Heavy-chain substitutions in an antibody against a DUF2835 family protein

The surface that this antibody covers on its target, a DUF2835 family protein from Gammaproteobacteria, is a mixed one. Helices supply most of it, with loops and a little strand at the edges, and oily side chains lie close to positively charged arginines. A binder therefore has to offer both greasy and polar groups, each in the right place. Nothing here was measured at the bench: the structures and the effects on binding are all computed.

Target (the sequence may be one domain of the protein): MSNPGPAVSSIDVRLSIPAQEYLRLYQSGVANVSAVAVDGRRVQFPSRALRPFVTHQGVVGMFRLYLDEDNRLVNLVRV
Starting antibody Fv, heavy (H:) and light (L:) variable domains: VH: EVQLVESGGSVVQPGRALRLSCAASGILIMLHNMYWVRQAPGKGLEWLGVIRDEGGKIYYADSVKGRFTISRDNSKNTLYLQMNSLRIEDTAVYYCAKEMPTLYYNTHSLDVWGQGTTVTVSS VL: QSVLTQPRSVSGSPGQSVTISCTGTSSLIGDSNYISWYQQHPGKAPKFMIYDVSNRPSGVPDRFSGSKSGNTASLIISGLQAEDEADYYCSSGGGRGSVVFGGGTQLTVL

Predicted complex (target, then binder):
């Protein structure tokens, strides 16, 4: 039911997910990706957020997650 | 950069079949809702159908249901439109397009389009 | 004949503003946020201009804006330029994955 509110914080994560690994998670119905942020925190966010960035090389790079006050993902961008 | 390139358009007689292809680069098509849209000469845009990323559910416009089949080959990153029993009114430029992704809903907005391939049905 | 009604043509002079309307039902327009606009130059594919009523994708100049009131969505083009001469289509989601396009509006810049 709930859409996220406005972004109030951000977390940076470095990702290096092989294409086959991402596709396996996506096709199996796994809803969230888990990663360790640059600052050491463990974060989870919707796997669907990465769709724009997935190529045959997988998902590689530094990403910024914008979160609302309830820690829901508002936006995800490559930085 | 995301690119969609259609191919396979030609001149064919009524009643014949034709298969169009849409090769994608810069994305994996299985992760996106992919669409076919056509435009008859001098006319507007007409949605033909969509193959969705989840489960591959496919929906068609009533005008082509039963005659046209959408499919994809994920290993080739290619979307297809099989057109059977072609009619003169199927004459059009055929576009493939990708839905703009968001986190929580389907936008029904087509952010990347191919340049189109022309199908002419005439006797 | 489209269930989303657009004027067949509109015109304006360079530097002026024009509004292109898109009128439909409550389910397609009034109660929907899934409204998009596309620009199409002759011989070219449509170009994505506005989504979610009023949002501009990256790269679309801010002189293009969108709004909605009641069952009518509007594309507003300010500071008209010669290259804005094109056909414009609105669209909305029609259920079961469908996209409903308006009939299109030819904009002439005089």
């Amino acid at each position: 039911m709930s859409n996220p509110g406005p972004a109030v914080s951000s977390i940076d994560v470095r990702l290096s997910i092989p294409a086959q690994e991402y596709l396996r998670l996506y096709q199996s119905g796994v809803a969230n990706v888990s990663a360790v942020a640059v600052d050491g925190r463990r974060v989870q966010f919707p796997s669907r957020a990465l769709r724009p960035f997935v190529t045959h090389q997988g998902v590689v790079g530094m990403f910024r997650l914008y979160l609302d006050e309830d820690n829901r993902l508002v936006n995800l961008v490559r930085v | 950069e995301v690119q969609l390139v259609e191919s396979g358009g030609s001149v064919v007689q009524p009643g014949r079949a034709l298969r169009l292809s849409c090769a994608a680069s810069g994305i994996l098509i299985m992760l996106h809702n992919m669409y076919w849209v056509r435009q008859a000469p001098g006319k507007g845009l007409e949605w033909l159908g969509v193959i969705r990323d989840e489960g591959g559910k496919i929906y068609y416009a009533d005008s082509v249901k039963g005659r046209f089949t959408i499919s994809r080959d994920n290993s080739k990153n290619t979307l297809y439109l099989q057109m059977n029993s072609l009619r003169i009114e199927d004459t059009a430029v055929y576009y493939c397009a990708k839905e703009m992704p968001t986190l929580y809903y389907n936008t029904h907005s087509l952010d990347v389009w191919g340049q189109g391939t022309t199908v002419t049905v005439s006797s | 004949q489209s269930v989303l009604t657009q004027p067949r043509s509109v015109s304006g002079s360079p530097g002026q503003s024009v509004t292109i309307s898109c009128t439909g039902t409550s389910s397609l327009i009034g109660d929907s946020n899934y409204i998009s606009w596309y620009q199409q130059h002759p011989g070219k594919a449509p170009k994505f201009m506005i989504y979610d009523v009023s949002n501009r994708p990256s790269g679309v100049p801010d002189r293009f804006s969108g709004s909605k009131s009641g069952n009518t969505a509007s594309l507003i083009i300010s500071g008209l330029q010669a290259e804005d001469e094109a056909d414009y289509y609105c669209s909305s989601g029609g259920g079961r994955g469908s996209v409903v396009f308006g009939g299109g509006t030819q904009l002439t810049v005089l």

Residues are numbered sequentially along each chain, not by an antibody scheme. Binder residues carry the prefix H: or L:, and target residues are called target residues. In the starting model all the listed contacts came from the heavy chain. The first heavy-chain loop (CDR-H1) lay over target Tyr22, Leu23, Tyr26 and Val54, the second (CDR-H2) faced target Arg48 and Arg51, and the third (CDR-H3) reached target Pro4, Ala49, Pro52 and Leu73. Each step below was made on the running best and compared with it.

Step 1 was H:Ser109Tyr, in CDR-H3. The serine had no steady contact with the target. The substitution was predicted to leave the antibody a weaker binder, so the start remained the running best. The model gave no reliable placement for the tyrosine. Its much greater bulk may have disturbed the loop, though the contacts cannot show this.

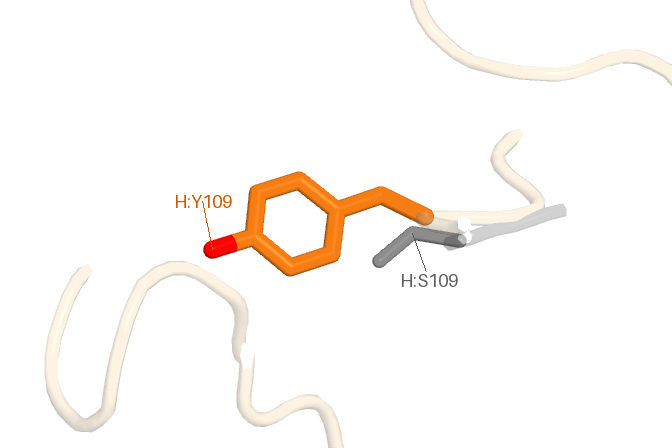
Close-up of H:Ser109Tyr, with the old side chain in gray and the new one in orange; no target residue (blue) is close enough to be drawn. Only one of the repeated predictions is pictured each time, with dashes for its possible hydrogen bonds; the text counts only contacts that most of the models share.

Step 2 was H:Leu28Asn, in CDR-H1. The leucine packed against target Leu23, Val54, Thr55 and His56. Per the model, binding relative to the running best moved sharply downward, and the substitution was dropped. The asparagine had no trustworthy position at the interface. A likely reason is that a shorter, polar side chain is a poor partner for target Leu23 and Val54.

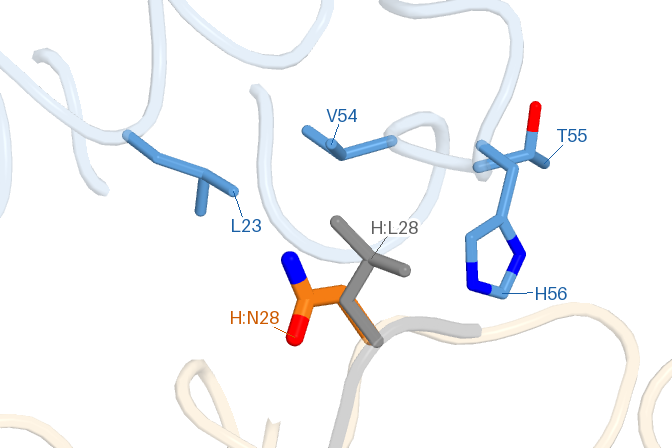
H:Leu28Asn laid onto the earlier design's pose, with target Leu23, Val54, Thr55 and His56.

Step 3 combined H:Ile27Met and H:Met30Ser, both in CDR-H1. The isoleucine made only a marginal contact with target Val54, while the methionine packed against target Leu23 and Gln27. Benchmarked against the running best, the double variant was ranked far lower for predicted binding, and neither substitution was kept. Neither new side chain could be placed with confidence. Serine is small and polar, so it probably gave up the oily contact with target Leu23, but the pair was not separated.

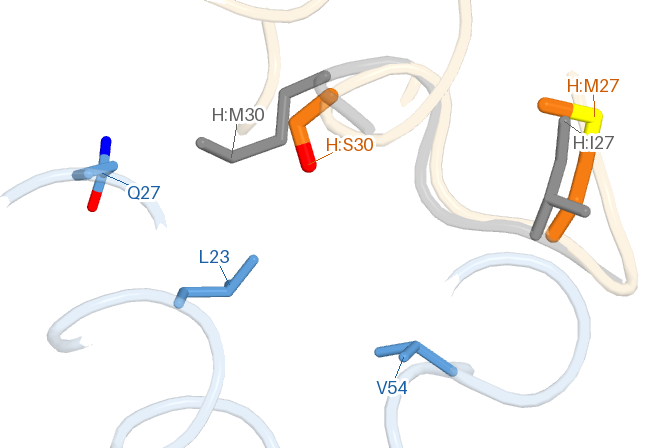
H:Ile27Met and H:Met30Ser laid onto the earlier design's pose, with target Leu23, Gln27 and Val54.

Step 4 combined H:Leu28Tyr and H:Leu31Gln, again in CDR-H1. H:Leu28 had the contacts described in step 2. H:Leu31 sat among target Tyr22, Leu23, Tyr26, Arg51 and Val54, and its backbone hydrogen-bonded to target Arg51. Scoring the pair suggested much poorer binding to the target, and the running best did not change. The model was unsure where either new side chain would go. Glutamine is polar and would suit these mostly oily surroundings badly, although the tyrosine may share the blame.

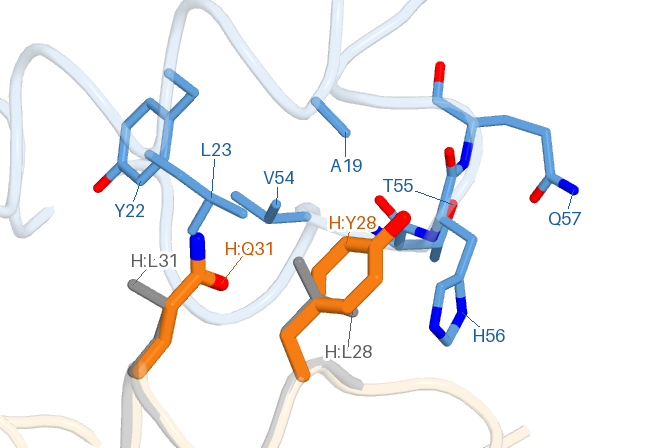
H:Leu28Tyr and H:Leu31Gln laid onto the earlier design's pose, with target residues including Tyr22, Leu23, Val54 and His56.

Step 5 combined H:Asp53Ile in CDR-H2 with H:Tyr104Val in CDR-H3. The aspartate hydrogen-bonded to target Tyr26 and formed a salt bridge with target Arg51. The tyrosine packed against target Pro4, and its side chain hydrogen-bonded to the backbone of target Leu73. Introduced together, the two substitutions gave a predicted affinity that was severely compromised, and both were discarded. No dependable pose emerged for either residue. Isoleucine and valine have no polar side-chain group, so the hydrogen bonds and the salt bridge could not have been replaced.

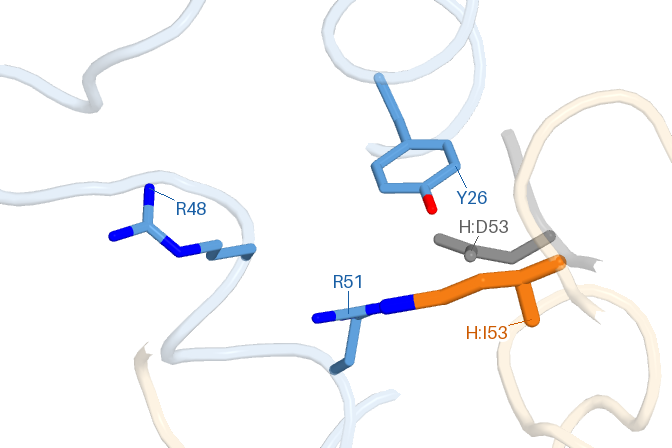
Close-up of H:Asp53Ile, with target Tyr26, Arg48 and Arg51.

Step 6 changed the same two positions, with H:Asp53Trp and H:Tyr104Ile. The original residues and their contacts were those of step 5. According to the prediction, this variant bound the target far worse than the running best, which stayed in place. Again the new side chains had no well-defined position. Tryptophan is bulky and has no negative charge to pair with target Arg51, and isoleucine cannot make the tyrosine's hydrogen bond. Which loss mattered more is unknown.

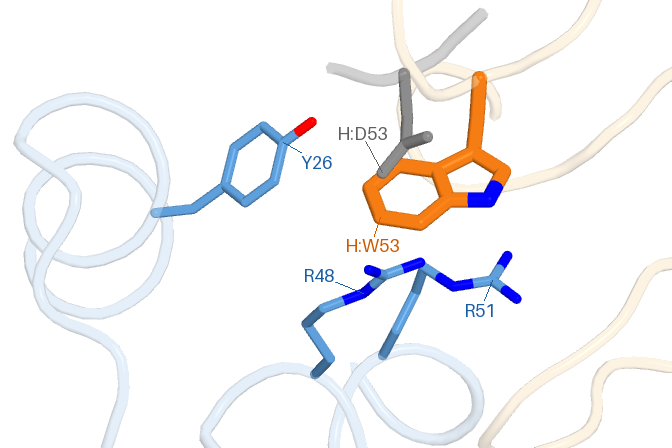
Close-up of H:Asp53Trp, with target Tyr26, Arg48 and Arg51.

Step 7 was H:Glu54Gln, in CDR-H2. The glutamate formed a salt bridge with target Arg48. The substitution was predicted to leave an about equally good binder, and the running best was retained. The glutamine made only a slight contact with target Tyr26. Losing the charge removed the salt bridge, so that bridge probably contributed little overall.

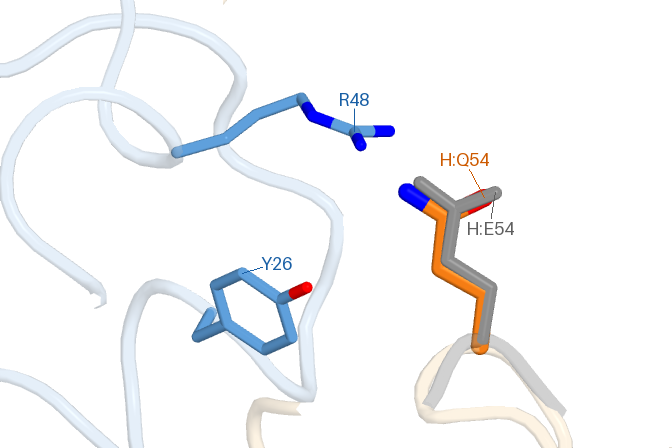
Close-up of H:Glu54Gln, with target Tyr26 and Arg48.

Step 8 was H:Leu28Gln, at the CDR-H1 position of step 2, where the leucine packed against target Leu23, Val54, Thr55 and His56. Per the model, binding fell a long way below the running best, and the leucine stayed. The glutamine could not be positioned reliably. It is longer than asparagine but also polar, which suggests that polarity, more than length, was the problem here.

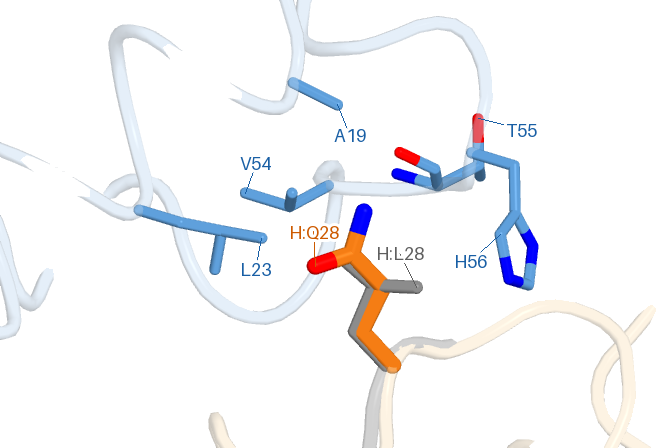
H:Leu28Gln laid onto the earlier design's pose, with target Ala19, Leu23, Val54, Thr55 and His56.

Step 9 combined H:Asp53Ser in CDR-H2 with H:Thr102Glu in CDR-H3. The aspartate had its hydrogen bond to target Tyr26 and its salt bridge with target Arg51, and the threonine's backbone hydrogen-bonded to target Arg51. Benchmarked against the running best, the pair was ranked about equally for predicted binding, and it was not carried forward. The serine kept a hydrogen bond to target Tyr26, while the glutamate came only loosely near target Arg48 and Arg51. The glutamate's negative charge may have made up for the one lost at position 53, but the two effects cannot be told apart.

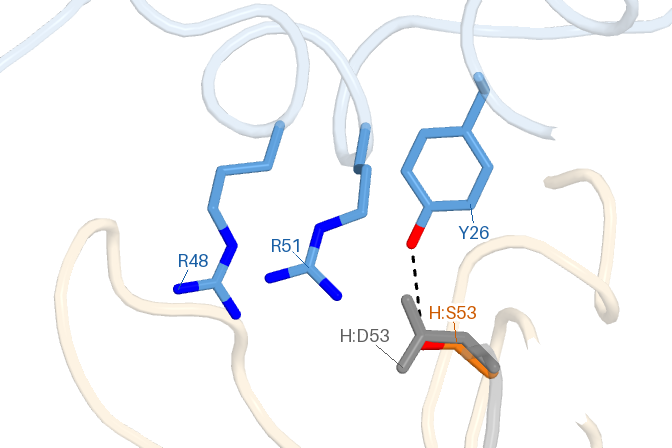
Close-up of H:Asp53Ser, with target Tyr26, Arg48 and Arg51.

Step 10 combined H:Met30Leu in CDR-H1 with H:Pro101Phe in CDR-H3. The methionine packed against target Leu23 and Gln27, and the proline against target Pro52. Scoring the pair suggested far better binding to the target, and both substitutions were carried forward in a new running best. H:Leu30 packed against target Leu23 and Tyr26, with a backbone hydrogen bond to Tyr26. H:Phe101 touched target Arg48 and Arg51 as well as Pro52. H:Asp53 now hydrogen-bonded to target Tyr26 through its backbone, while H:Leu31 lost target Leu23 and H:His32 lost target Arg51. The larger aromatic side chain probably covered more of the arginine patch, but the gain belongs to the pair.

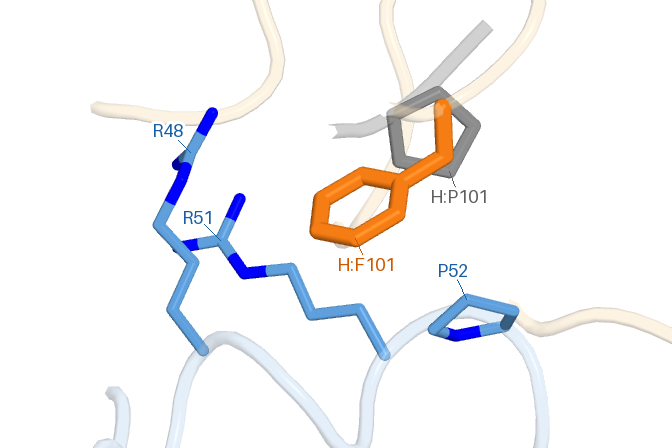
Close-up of H:Pro101Phe, with target Arg48, Arg51 and Pro52.

Step 11 was H:Leu28Tyr, this time alone. The leucine still packed against target Leu23, Val54, Thr55 and His56. Introduced into the new running best, the substitution gave a predicted affinity that was compromised, and it was rejected. The tyrosine kept all four contacts and added target Ala19. Around it, H:Leu31 gained target Leu23, while H:Leu30 lost that residue and H:Asn77 lost target His56. The bulkier ring may have pushed its neighbors out of place, though the contacts alone do not settle it.

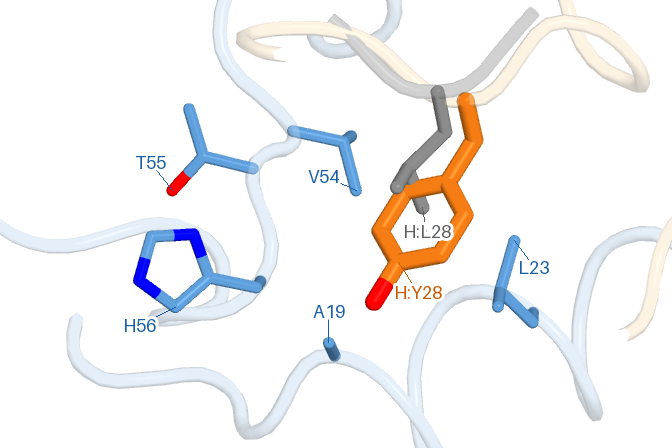
Close-up of H:Leu28Tyr, with target Ala19, Leu23, Val54, Thr55 and His56.

Step 12 was H:Asp53Thr, in CDR-H2. The aspartate formed a salt bridge with target Arg51 and a backbone hydrogen bond to target Tyr26. According to the prediction, the variant bound the target about as well as the running best, which was kept. The threonine hydrogen-bonded to target Arg51 in place of the salt bridge. A small polar side chain thus seems able to stand in for the charge.

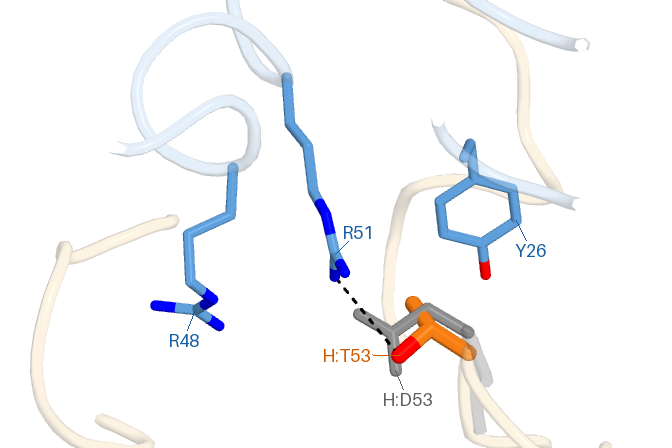
Close-up of H:Asp53Thr, with target Tyr26, Arg48 and Arg51.

Step 13 was H:Leu28Pro, replacing the same leucine with its four packing contacts. The substitution was predicted to leave the antibody a much weaker binder, and it went no further. The proline had no confident placement. Proline is rigid and restricts the backbone, which may have upset the loop.

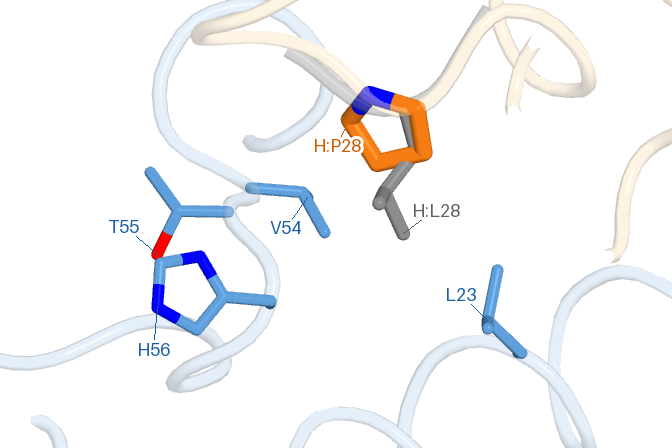
Close-up of H:Leu28Pro, with target Leu23, Val54, Thr55 and His56.

Step 14 combined H:Leu28Tyr with H:Tyr104Phe. The leucine's contacts were unchanged from step 13, and H:Tyr104 packed against target Pro4 and hydrogen-bonded to the backbone of target Leu73. Per the model, binding relative to the running best moved strongly downward, and neither substitution was adopted. H:Tyr28 and its neighbors behaved as in step 11. H:Phe104 still packed against target Pro4 but lost the hydrogen bond. Because H:Leu28Tyr alone cost less on the same background, the missing hydroxyl probably added to the damage.

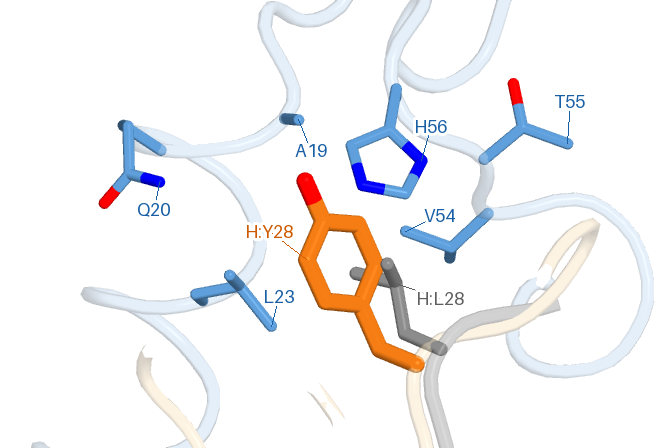
Close-up of H:Leu28Tyr from the double variant, with target residues including Ala19, Leu23, Val54 and His56.

Step 15 was H:Glu99Gln, in CDR-H3. The glutamate had no steady contact with the target. Benchmarked against the running best, the variant was ranked higher for predicted binding, and it became the new running best. The glutamine did not touch the target steadily either. The substitution removed a negative charge, but the contacts do not explain why that helped.

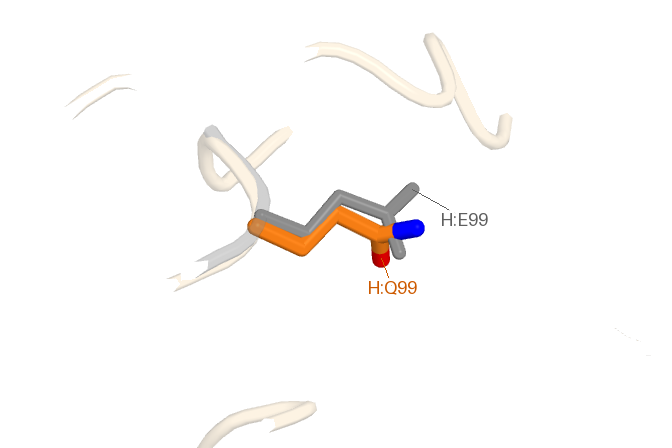
Close-up of H:Glu99Gln; no target residue is close enough to be drawn.

Step 16 was H:Phe101Met, in CDR-H3. The phenylalanine packed against target Arg48, Arg51 and Pro52. Scoring this substitution suggested much poorer binding to the target, and the phenylalanine stayed. The methionine could not be placed reliably. It is oily but not aromatic, and aromatic rings often pair well with arginine, which may account for the loss.

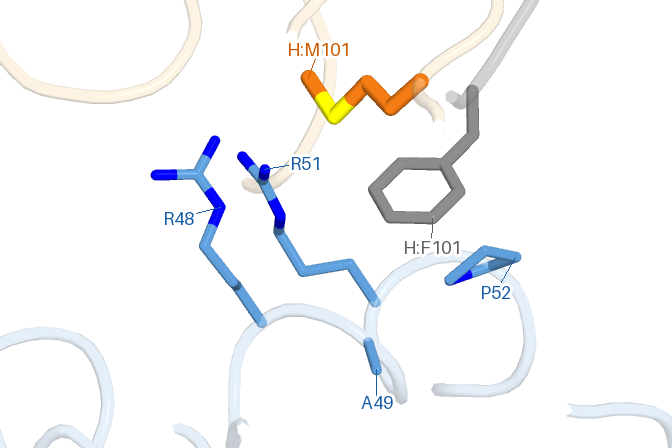
Close-up of H:Phe101Met, with target Arg48, Ala49, Arg51 and Pro52.

The overall best was the variant from step 15, which carries H:Met30Leu, H:Pro101Phe and H:Glu99Gln. It was predicted to bind far better than the start, and its modelled interface is held with moderate confidence.

Best design, heavy and light variable domains: VH: EVQLVESGGSVVQPGRALRLSCAASGILILLHNMYWVRQAPGKGLEWLGVIRDEGGKIYYADSVKGRFTISRDNSKNTLYLQMNSLRIEDTAVYYCAKQMFTLYYNTHSLDVWGQGTTVTVSS VL: QSVLTQPRSVSGSPGQSVTISCTGTSSLIGDSNYISWYQQHPGKAPKFMIYDVSNRPSGVPDRFSGSKSGNTASLIISGLQAEDEADYYCSSGGGRGSVVFGGGTQLTVL

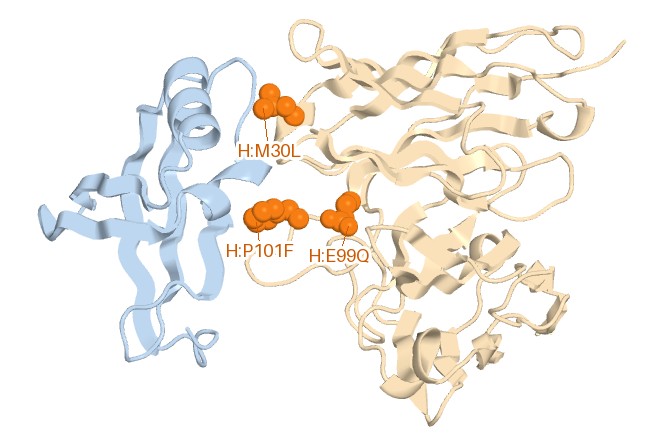
The whole final complex, with the target in pale blue, the binder in pale orange and the side chains that differ from the start as orange spheres.

For this target, the predictions favor a heavy chain with an oily CDR-H1. Position H:28 wants leucine against target Leu23 and Val54: asparagine, glutamine and proline were all predicted to be far worse, and tyrosine worse. Leucine also looks suitable at H:30, and at H:31 among target Tyr22, Tyr26 and Val54, but the evidence at both comes only from paired substitutions. Near target Tyr26 and Arg51, H:53 wants a small polar or negatively charged side chain. Threonine matched aspartate there, and serine did so alongside H:Thr102Glu. Isoleucine and tryptophan are best avoided, with the caution that H:104 changed at the same time. At H:54, glutamate and glutamine were about equal.

In CDR-H3, the predictions favor phenylalanine at H:101 over target Arg48, Arg51 and Pro52, with methionine a poor substitute. They also favor tyrosine at H:104, where both the ring against target Pro4 and the hydrogen bond to target Leu73 appear useful, though every change there came with another. Residues away from the target count too: glutamine was preferred at H:99, and a bulky tyrosine at H:109 was not. The light chain was never varied, so nothing here says what it could add.